Target, the cytotoxic translational repressor of a toxin-antitoxin stability system from Opitutae: MESENAQTLSRRARGLYQVTFSDHSMRELNKLPVENQLDLVDKISNVTPAQLSEPDEAIGRFHREGITYYRVRAGDFRCYFEIKGDTLYAHYILHKNSLTDFIYRNKLPVTTETMVEQHKSFWKYLETLKKNDPS

Starting binder, a nanobody (VHH): QVQLVESGGGLVQAGGSLRLSCAASGFVSSIIMMNWFRRAPGKEREFVAAIRWSSGETFYTDSVQGRFTISRDHAKNTVSLQMNSLRPEDTAVYYCAALLQLGFDVRSYWGQGTRVTVSA

Here is the predicted structure of the unmutated complex.
């Protein structure tokens, strides 16, 4: 479609990624409080290659089974994504309370969010969220 | 691409009213939400109000509930913010923002902002 192509070219000219949401993350985005939907989309849309090469405190980087995942924060929400060529592919969107709840249910030591995100079982948990989506 | 142009800002005394407008042009058919955000000097941008484009459902931050009213005009692709009982704390640059959905591609567009100053 001409409109999709024109928007993609504009983002590439500005050094930004084409942002795409999975079926799961799109459903999660649509469930967010309205004030958070635009804020999250704005933050993920403005992620640059430089930020991913030299992450600041707002962007986490994690390696899992040969794939590099990243996380951006928007208020109480976290978006987990990977880079596929020129595309930023958003896999998951979670409330920070989901990380806290995961710590309790798995009886993990008191840790930071980043330490939870390093844990293999957290990534397995994320995969179950896709399986439990309504069809 | 969507372009957003705000208008209606200015200087007003506390207790007064202003009406902001935001006209959207360009590829407007995919807009799903129109928003107002504001940024006060030295503070982070904060949500003020939103309207779901298809349904007209409205949303407000607590501090403006009952004082501000967001409305839409489908024919003109315009969203407005009626601001009543203004307080000095409402002083900020007000930004119009649009959320668009194109299949699995969701994007945001922002206007350049309009300044509102509320004097004591």
């Amino acid at each position: 479609m001409e409109s999709e192509n024109a928007q993609t070219l504009s983002r590439r000219a500005r050094g930004l990624y084409q942002v795409t949401f999975s079926d799961h993350s799109m459903r999660e985005l649509n469930k967010l409080p309205v004030e958070n939907q635009l804020d999250l989309v704005d933050k993920i849309s403005n992620v640059t290659p430089a930020q991913l090469s030299e992450p600041d405190e707002a962007i986490g980087r994690f390696h899992r089974e040969g794939i590099t995942y990243y996380r951006v924060r928007a208020g109480d929400f976290r978006c987990y994504f990977e880079i596929k060529g020129d595309t930023l592919y958003a896999h998951y969107i979670l409330h920070k309370n989901s990380l806290t709840d995961f710590i309790y249910r798995n009886k993990l030591p008191v840790t930071t969010e980043t330490m939870v995100e390093q844990h293999k079982s957290f990534w397995k948990y994320l995969e179950t969220l896709k399986k439990n989506d309504p069809s | 691409q969507v372009q957003l142009v705000e208008s209606g800002g200015g200087l007003v005394q506390a207790g007064g009213s202003l009406r902001l407008s935001c006209a959207a042009s360009g590829f407007v058919s995919s807009i799903i939400m129109m928003n107002w955000f504001r940024r006060a000097p030295g503070k982070e941008r904060e949500f003020v109000a939103a309207i779901r484009w298809s349904s007209g459902e409205t949303f407000y931050t607590d501090s403006v509930q009952g004082r501000f009213t967001i409305s839409r005009d489908h024919a003109k692709n315009t969203v407005s913010l009626q601001m009543n009982s203004l307080r000095p704390e409402d002083t900020a640059v007000y930004y119009c923002a649009a959320l668009l959905q194109l299949g699995f591609d969701v994007r945001s567009y922002w206007g350049q902002g309009t300044r509102v100053t509320v004097s004591a």

Numbering is sequential along each chain, with no antibody scheme. The starting binder covers a target helix bearing V34, L38 and V41, and its framework R45 forms salt bridges with target D39 and D42. Its CDR3 loop reaches target M26 and pairs backbone to backbone with a target strand at F21. All structures and effects on binding come from calculation, not experiment. Each variant is compared with the reference, the best design so far.

## Variant 1: M33V

M33V in CDR1 weakens predicted binding. Methionine rests against target V34, whereas the valine variant has no reliable placement on the target. The shorter, branched side chain may not reach that surface. The starting design remains the reference.

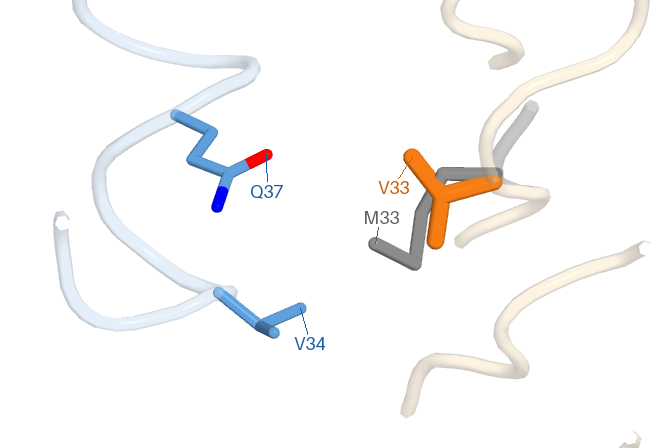
M33V overlaid on the reference pose near target V34 and Q37, with the old side chain gray, the new one orange and target residues blue. Here and below, any dashes link polar atoms that lie close in one sampled model; only those that persist from model to model count as bonds in the text.

## Variant 2: L99F

With L99F in CDR3, predicted affinity falls sharply. Leucine sits against target L38 and V41, and its replacement leaves the bound arrangement uncertain. Both side chains are hydrophobic, so the rigid ring may be an awkward shape for this helix face. Leucine stays.

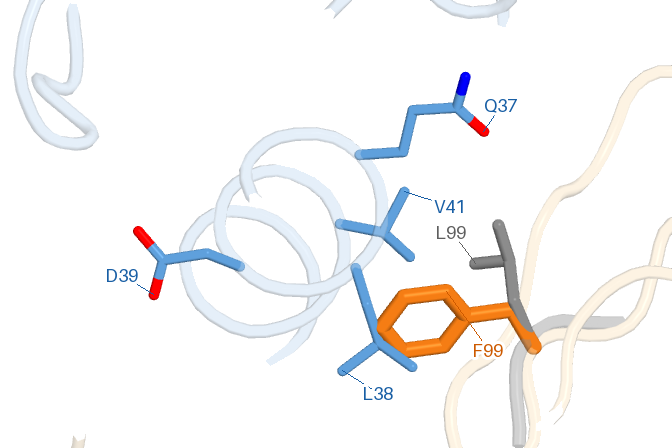
L99F overlaid on the reference pose near target L38 and V41.

## Variant 3: F27V, L99Y, D105L

Together, F27V, L99Y and D105L are strongly disfavored by the calculation and are dropped. In the reference, binder F27 in CDR1 grazes target Q7, and binder D105 in CDR3 grazes target V19 and M26. The variant yields no dependable complex. Another ring at position 99 is a plausible cause, but the substitutions are not separated.

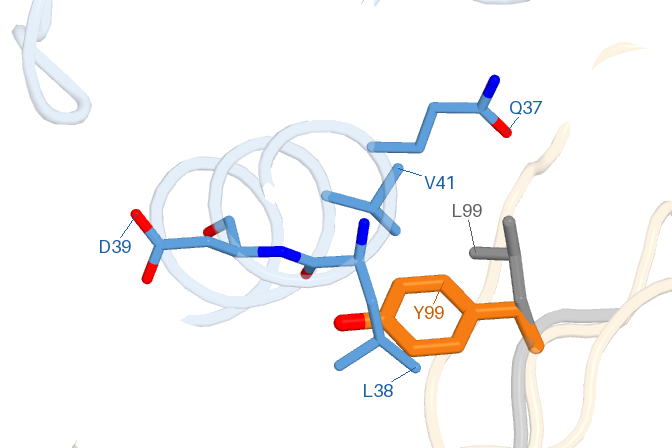
L99Y overlaid on the reference pose near target L38 and V41.

## Variant 4: D105N

D105N strengthens predicted binding. Aspartate only brushes the target, while asparagine hydrogen-bonds to T20 on the target strand. The neutral amide is similar in size but can donate a hydrogen bond, which may explain the gain. Binder L99 loses contact with target L38, and binder R107 with target Q7, yet this variant becomes the reference.

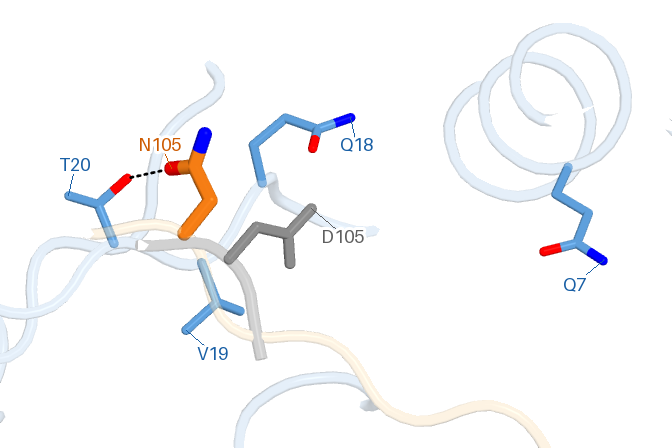
D105N beside target Q18, V19 and T20.

## Variant 5: S108P

S108P in CDR3 leaves computed binding about level. Serine lies against target L38, and proline extends that contact to target V41, D42 and S45. The wider footprint brings no clear benefit, and the contacts do not show why. Serine is retained.

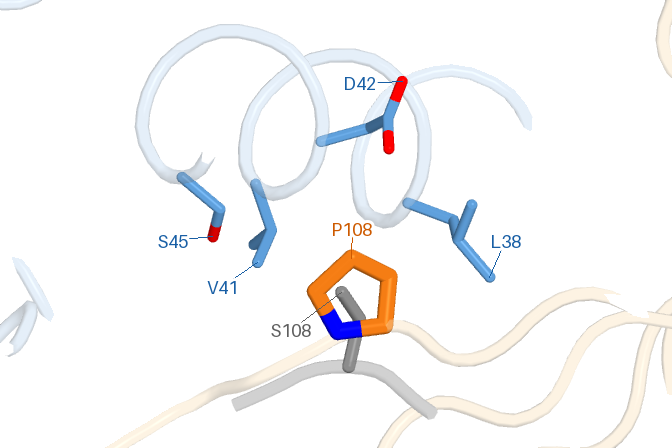
S108P beside target L38, V41, D42 and S45.

## Variant 6: A50D

Computed binding goes down steeply with A50D in CDR2. Alanine lightly touches target V34, and with aspartate no convincing complex emerges. Burying a charge beside that hydrophobic residue is probably costly. The reference is unchanged.

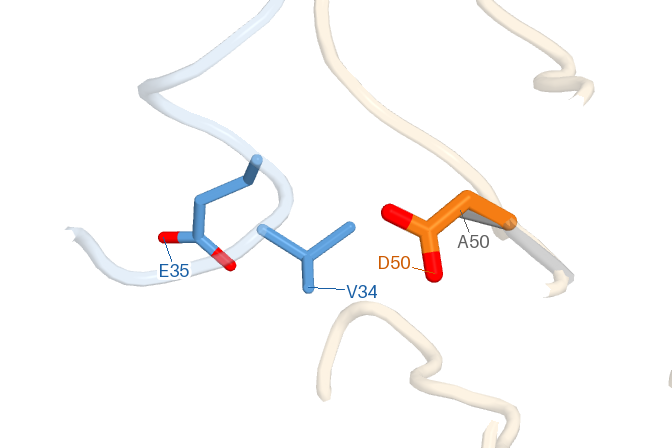
A50D overlaid on the reference pose near target V34 and E35.

## Variant 7: A50F

A50F makes predicted binding much weaker. Phenylalanine could in principle enlarge alanine's slight contact with target V34, but the binder cannot be placed with confidence. Taken with the aspartate result, this suggests that room is limited whatever the polarity. Alanine stays.

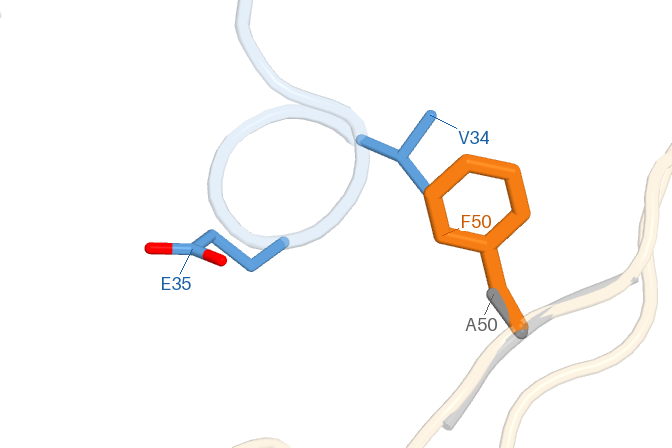
A50F overlaid on the reference pose near target V34 and E35.

## Variant 8: N35R

The calculation strongly disfavors N35R in CDR1, so it is set aside. Asparagine fits against target L38, while the arginine variant has no well-defined bound position. A long, charged side chain probably fits poorly among the binder residues surrounding that leucine.

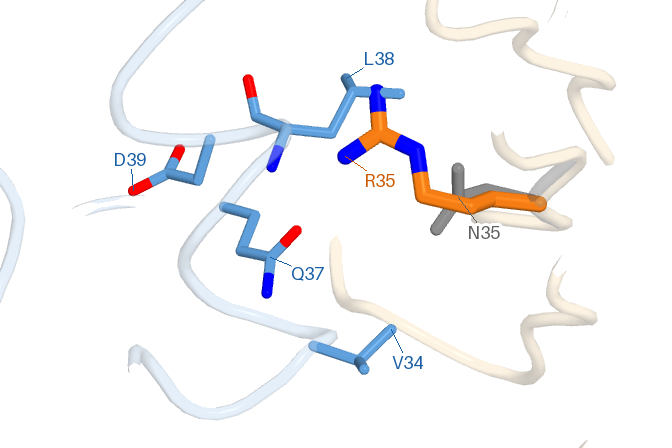
N35R overlaid on the reference pose near target V34, L38 and D39.

## Variant 9: L99P, R107Y, S108Y

Combining L99P, R107Y and S108Y in CDR3 lowers predicted affinity greatly. In the reference, these positions respectively touch target V41, form a salt bridge with target E4 and touch target L38. No trustworthy complex is obtained for the variant. Proline may distort the loop, or the tyrosines may crowd the interface. None is kept.

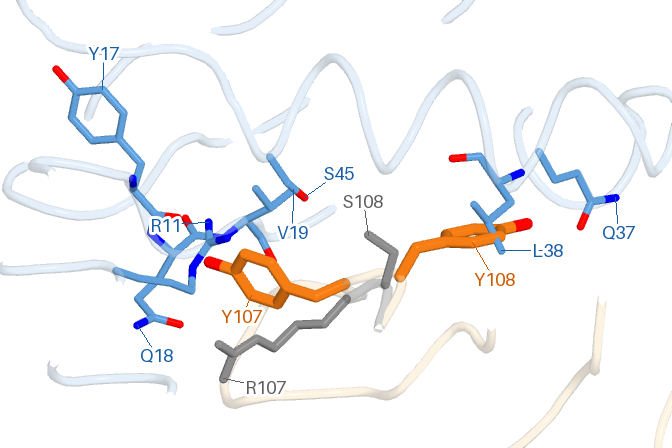
R107Y and S108Y overlaid on the reference pose near target R11, Q18, L38 and S45.

## Variant 10: G103P

Predicted binding is far weaker with G103P in CDR3. Glycine makes only glancing contact with target M26, too little to explain why the proline variant lacks a reliable pose. The loop may need a backbone shape that proline cannot adopt. Glycine remains.

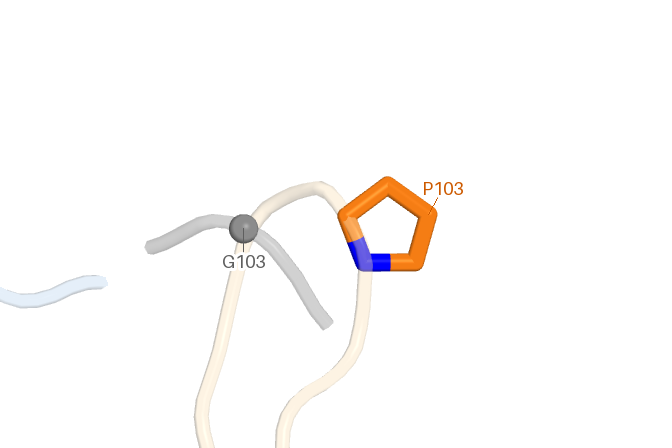
G103P overlaid on the reference pose, with no target residue close enough to draw.

## Variant 11: L99I

L99I sends computed binding sharply down. Leucine contacts target V41 in the reference, and with isoleucine the binder's placement becomes uncertain. The two are the same size, but isoleucine branches nearer the backbone, suggesting that exact shape matters here. The reference stands.

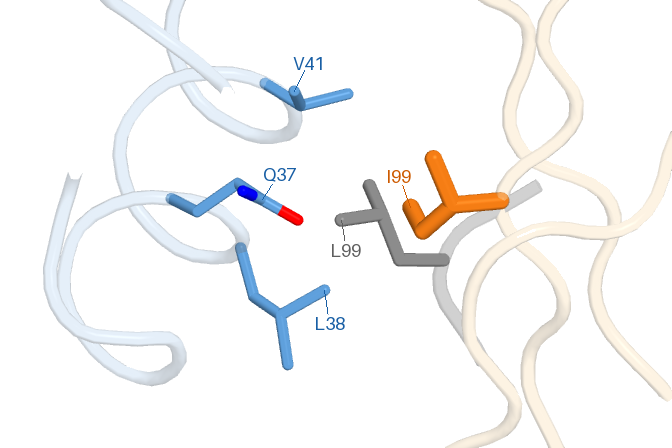
L99I beside target Q37, L38 and V41.

## Variant 12: R107N

With R107N, predicted affinity rises. Arginine forms a salt bridge with target E4 but also lies near the positive charge of target R11. Asparagine only skims target Q7, R11, Q18, V41 and S45, so relief of repulsion may outweigh the lost bridge. Binder L102 gains contact with target S3, while binder S108 loses target L38. This is the new reference.

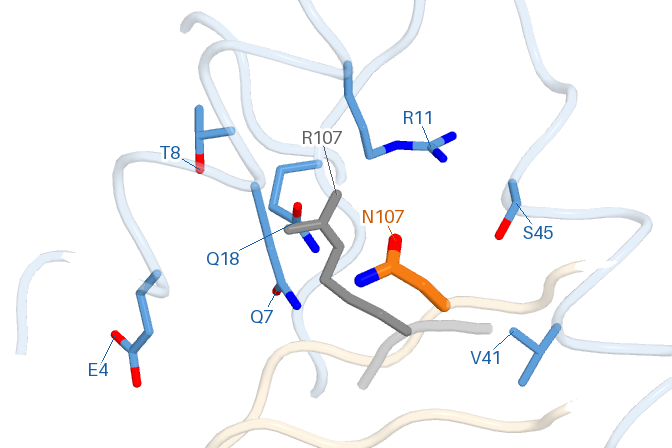
R107N among target E4, Q7, R11 and Q18.

## Variant 13: S108P

S108P, now alongside binder N107, is disfavored by the calculation. Proline turns serine's faint contacts with target V41, D42 and S45 into closer packing, but binder L102 loses target S3. A stiffer backbone may trade local contact for a poorer fit elsewhere in the loop. Serine stays.

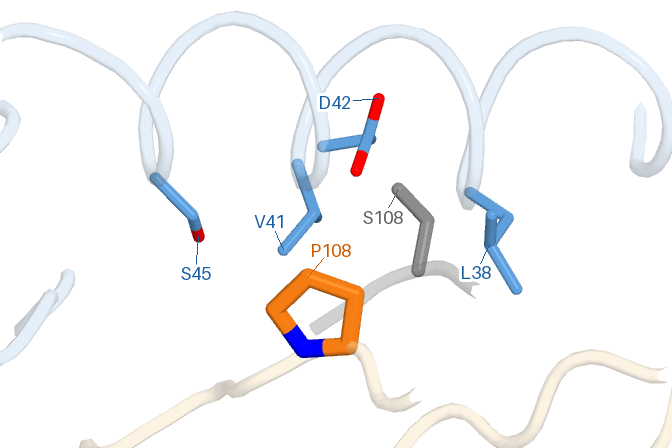
S108P beside target L38, V41, D42 and S45.

## Variant 14: N105Q

Computed binding goes up with N105Q, which is carried forward. Asparagine touches target Q18 and hydrogen-bonds to target T20. Glutamine keeps the former contact, lies against target E4, and hydrogen-bonds instead to that residue's backbone and to target T8. Its extra length apparently lets it span strand and helix. Binder L99 also regains target L38.

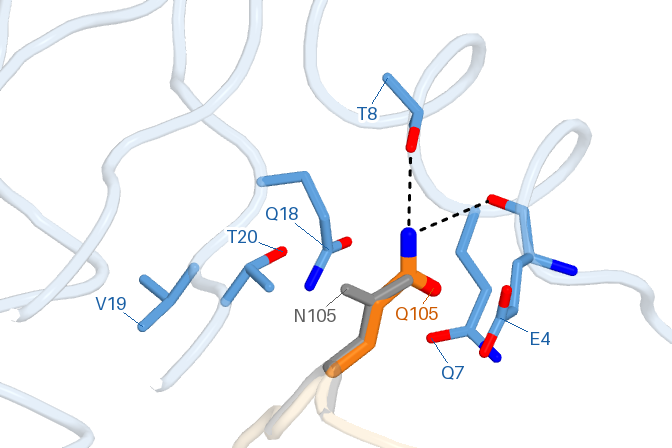
N105Q among target E4, T8, Q18 and T20.

## Variant 15: L100S, F104M, Q105N

The CDR3 set L100S, F104M and Q105N is favored by the calculation and becomes the reference. Position 100 has no persistent target contact before or after. At 104, phenylalanine lies against target F21, S22, D23 and M26, whereas methionine meets target T20 and Y89. The backbone pairing with target F21 survives, joined by a hydrogen bond from the binder backbone to target E4.

At 105, asparagine keeps glutamine's contacts with target E4 and Q18 but bonds to target Q7 in place of T8. Binder L102 gains target Q7, and binder V106 loses target M26. The loop seems to settle toward the target's N-terminal helix, though no single substitution can be credited.

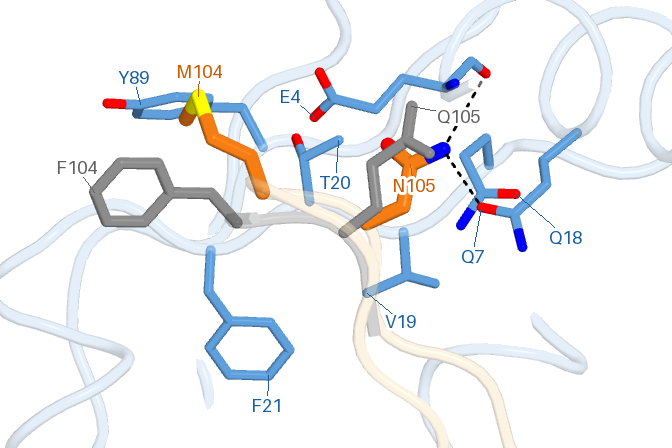
F104M and Q105N among target E4, Q7, T20, F21 and Y89.

## Variant 16: F27Y, L99F, N107Q

With F27Y, L99F and N107Q, predicted affinity falls steeply, and the reference holds. Tyrosine at 27 loses phenylalanine's contact with target E2. Position 99 still meets target L38 and V41, and position 107 still hydrogen-bonds to target Q18, but the binder shifts.

Binder Q1 loses its hydrogen bond to target S10, binder R45 its salt bridge to target D39, and binder A97 its contact with target L38. New contacts from binder F47 to target L38 and binder N105 to target T20 apparently do not compensate. The ring at 99 is a likely contributor, given its earlier result alone.

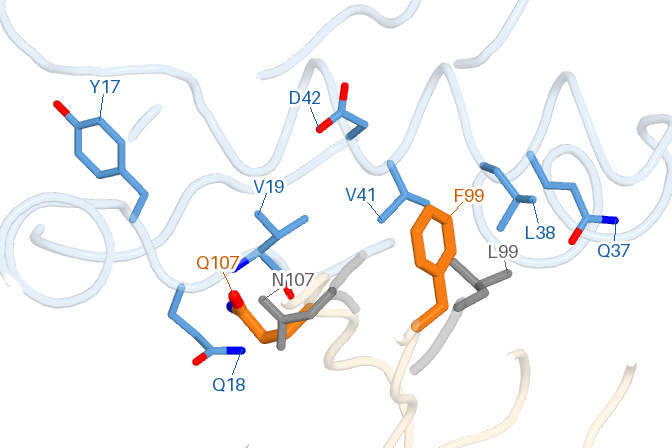
L99F and N107Q near target Q18, L38 and V41.

## Overall best design

Variant 15 ranks highest, with a confidently modelled interface and much stronger predicted binding than the start. Its net substitutions are L100S, F104M, D105N and R107N.

Final sequence: QVQLVESGGGLVQAGGSLRLSCAASGFVSSIIMMNWFRRAPGKEREFVAAIRWSSGETFYTDSVQGRFTISRDHAKNTVSLQMNSLRPEDTAVYYCAALSQLGMNVNSYWGQGTRVTVSA

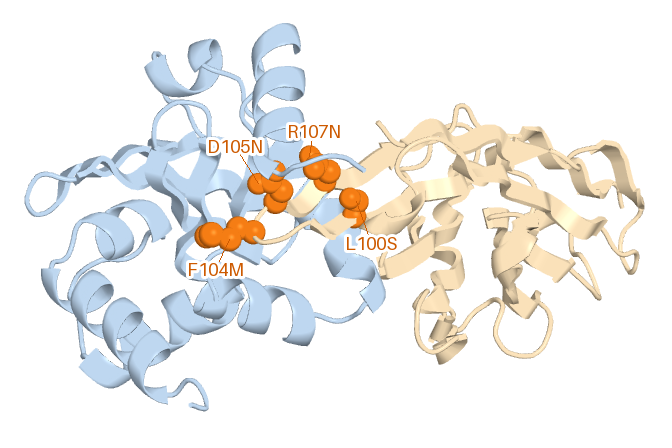
The final complex, with the target pale blue, the binder pale orange and side chains that differ from the start as orange spheres.

## What this target wants

The predictions favor a close, mostly hydrophobic fit along the target helix. Binder M33 and F59 cover target V34, while binder N35, F37, A97, L99 and W110 surround target L38. Binder R45 complements the acidic target D39 and D42. Among the residues tried, leucine is preferred at 99, methionine at 33, asparagine at 35 and alanine at 50.

In CDR3, they favor backbone pairing from binder M104 and V106 to target F21 and V19, with neutral amides at 105 and 107 near target Q18. Either asparagine or glutamine can serve at 105, depending on its neighbors.

They disfavor rings or isoleucine at binder position 99, bulk or charge at 35 and 50, proline at 103, and positive charge at 107 beside target R11. Proline at 108 adds packing without improving predicted binding, so extra contact alone is no reason to keep a substitution.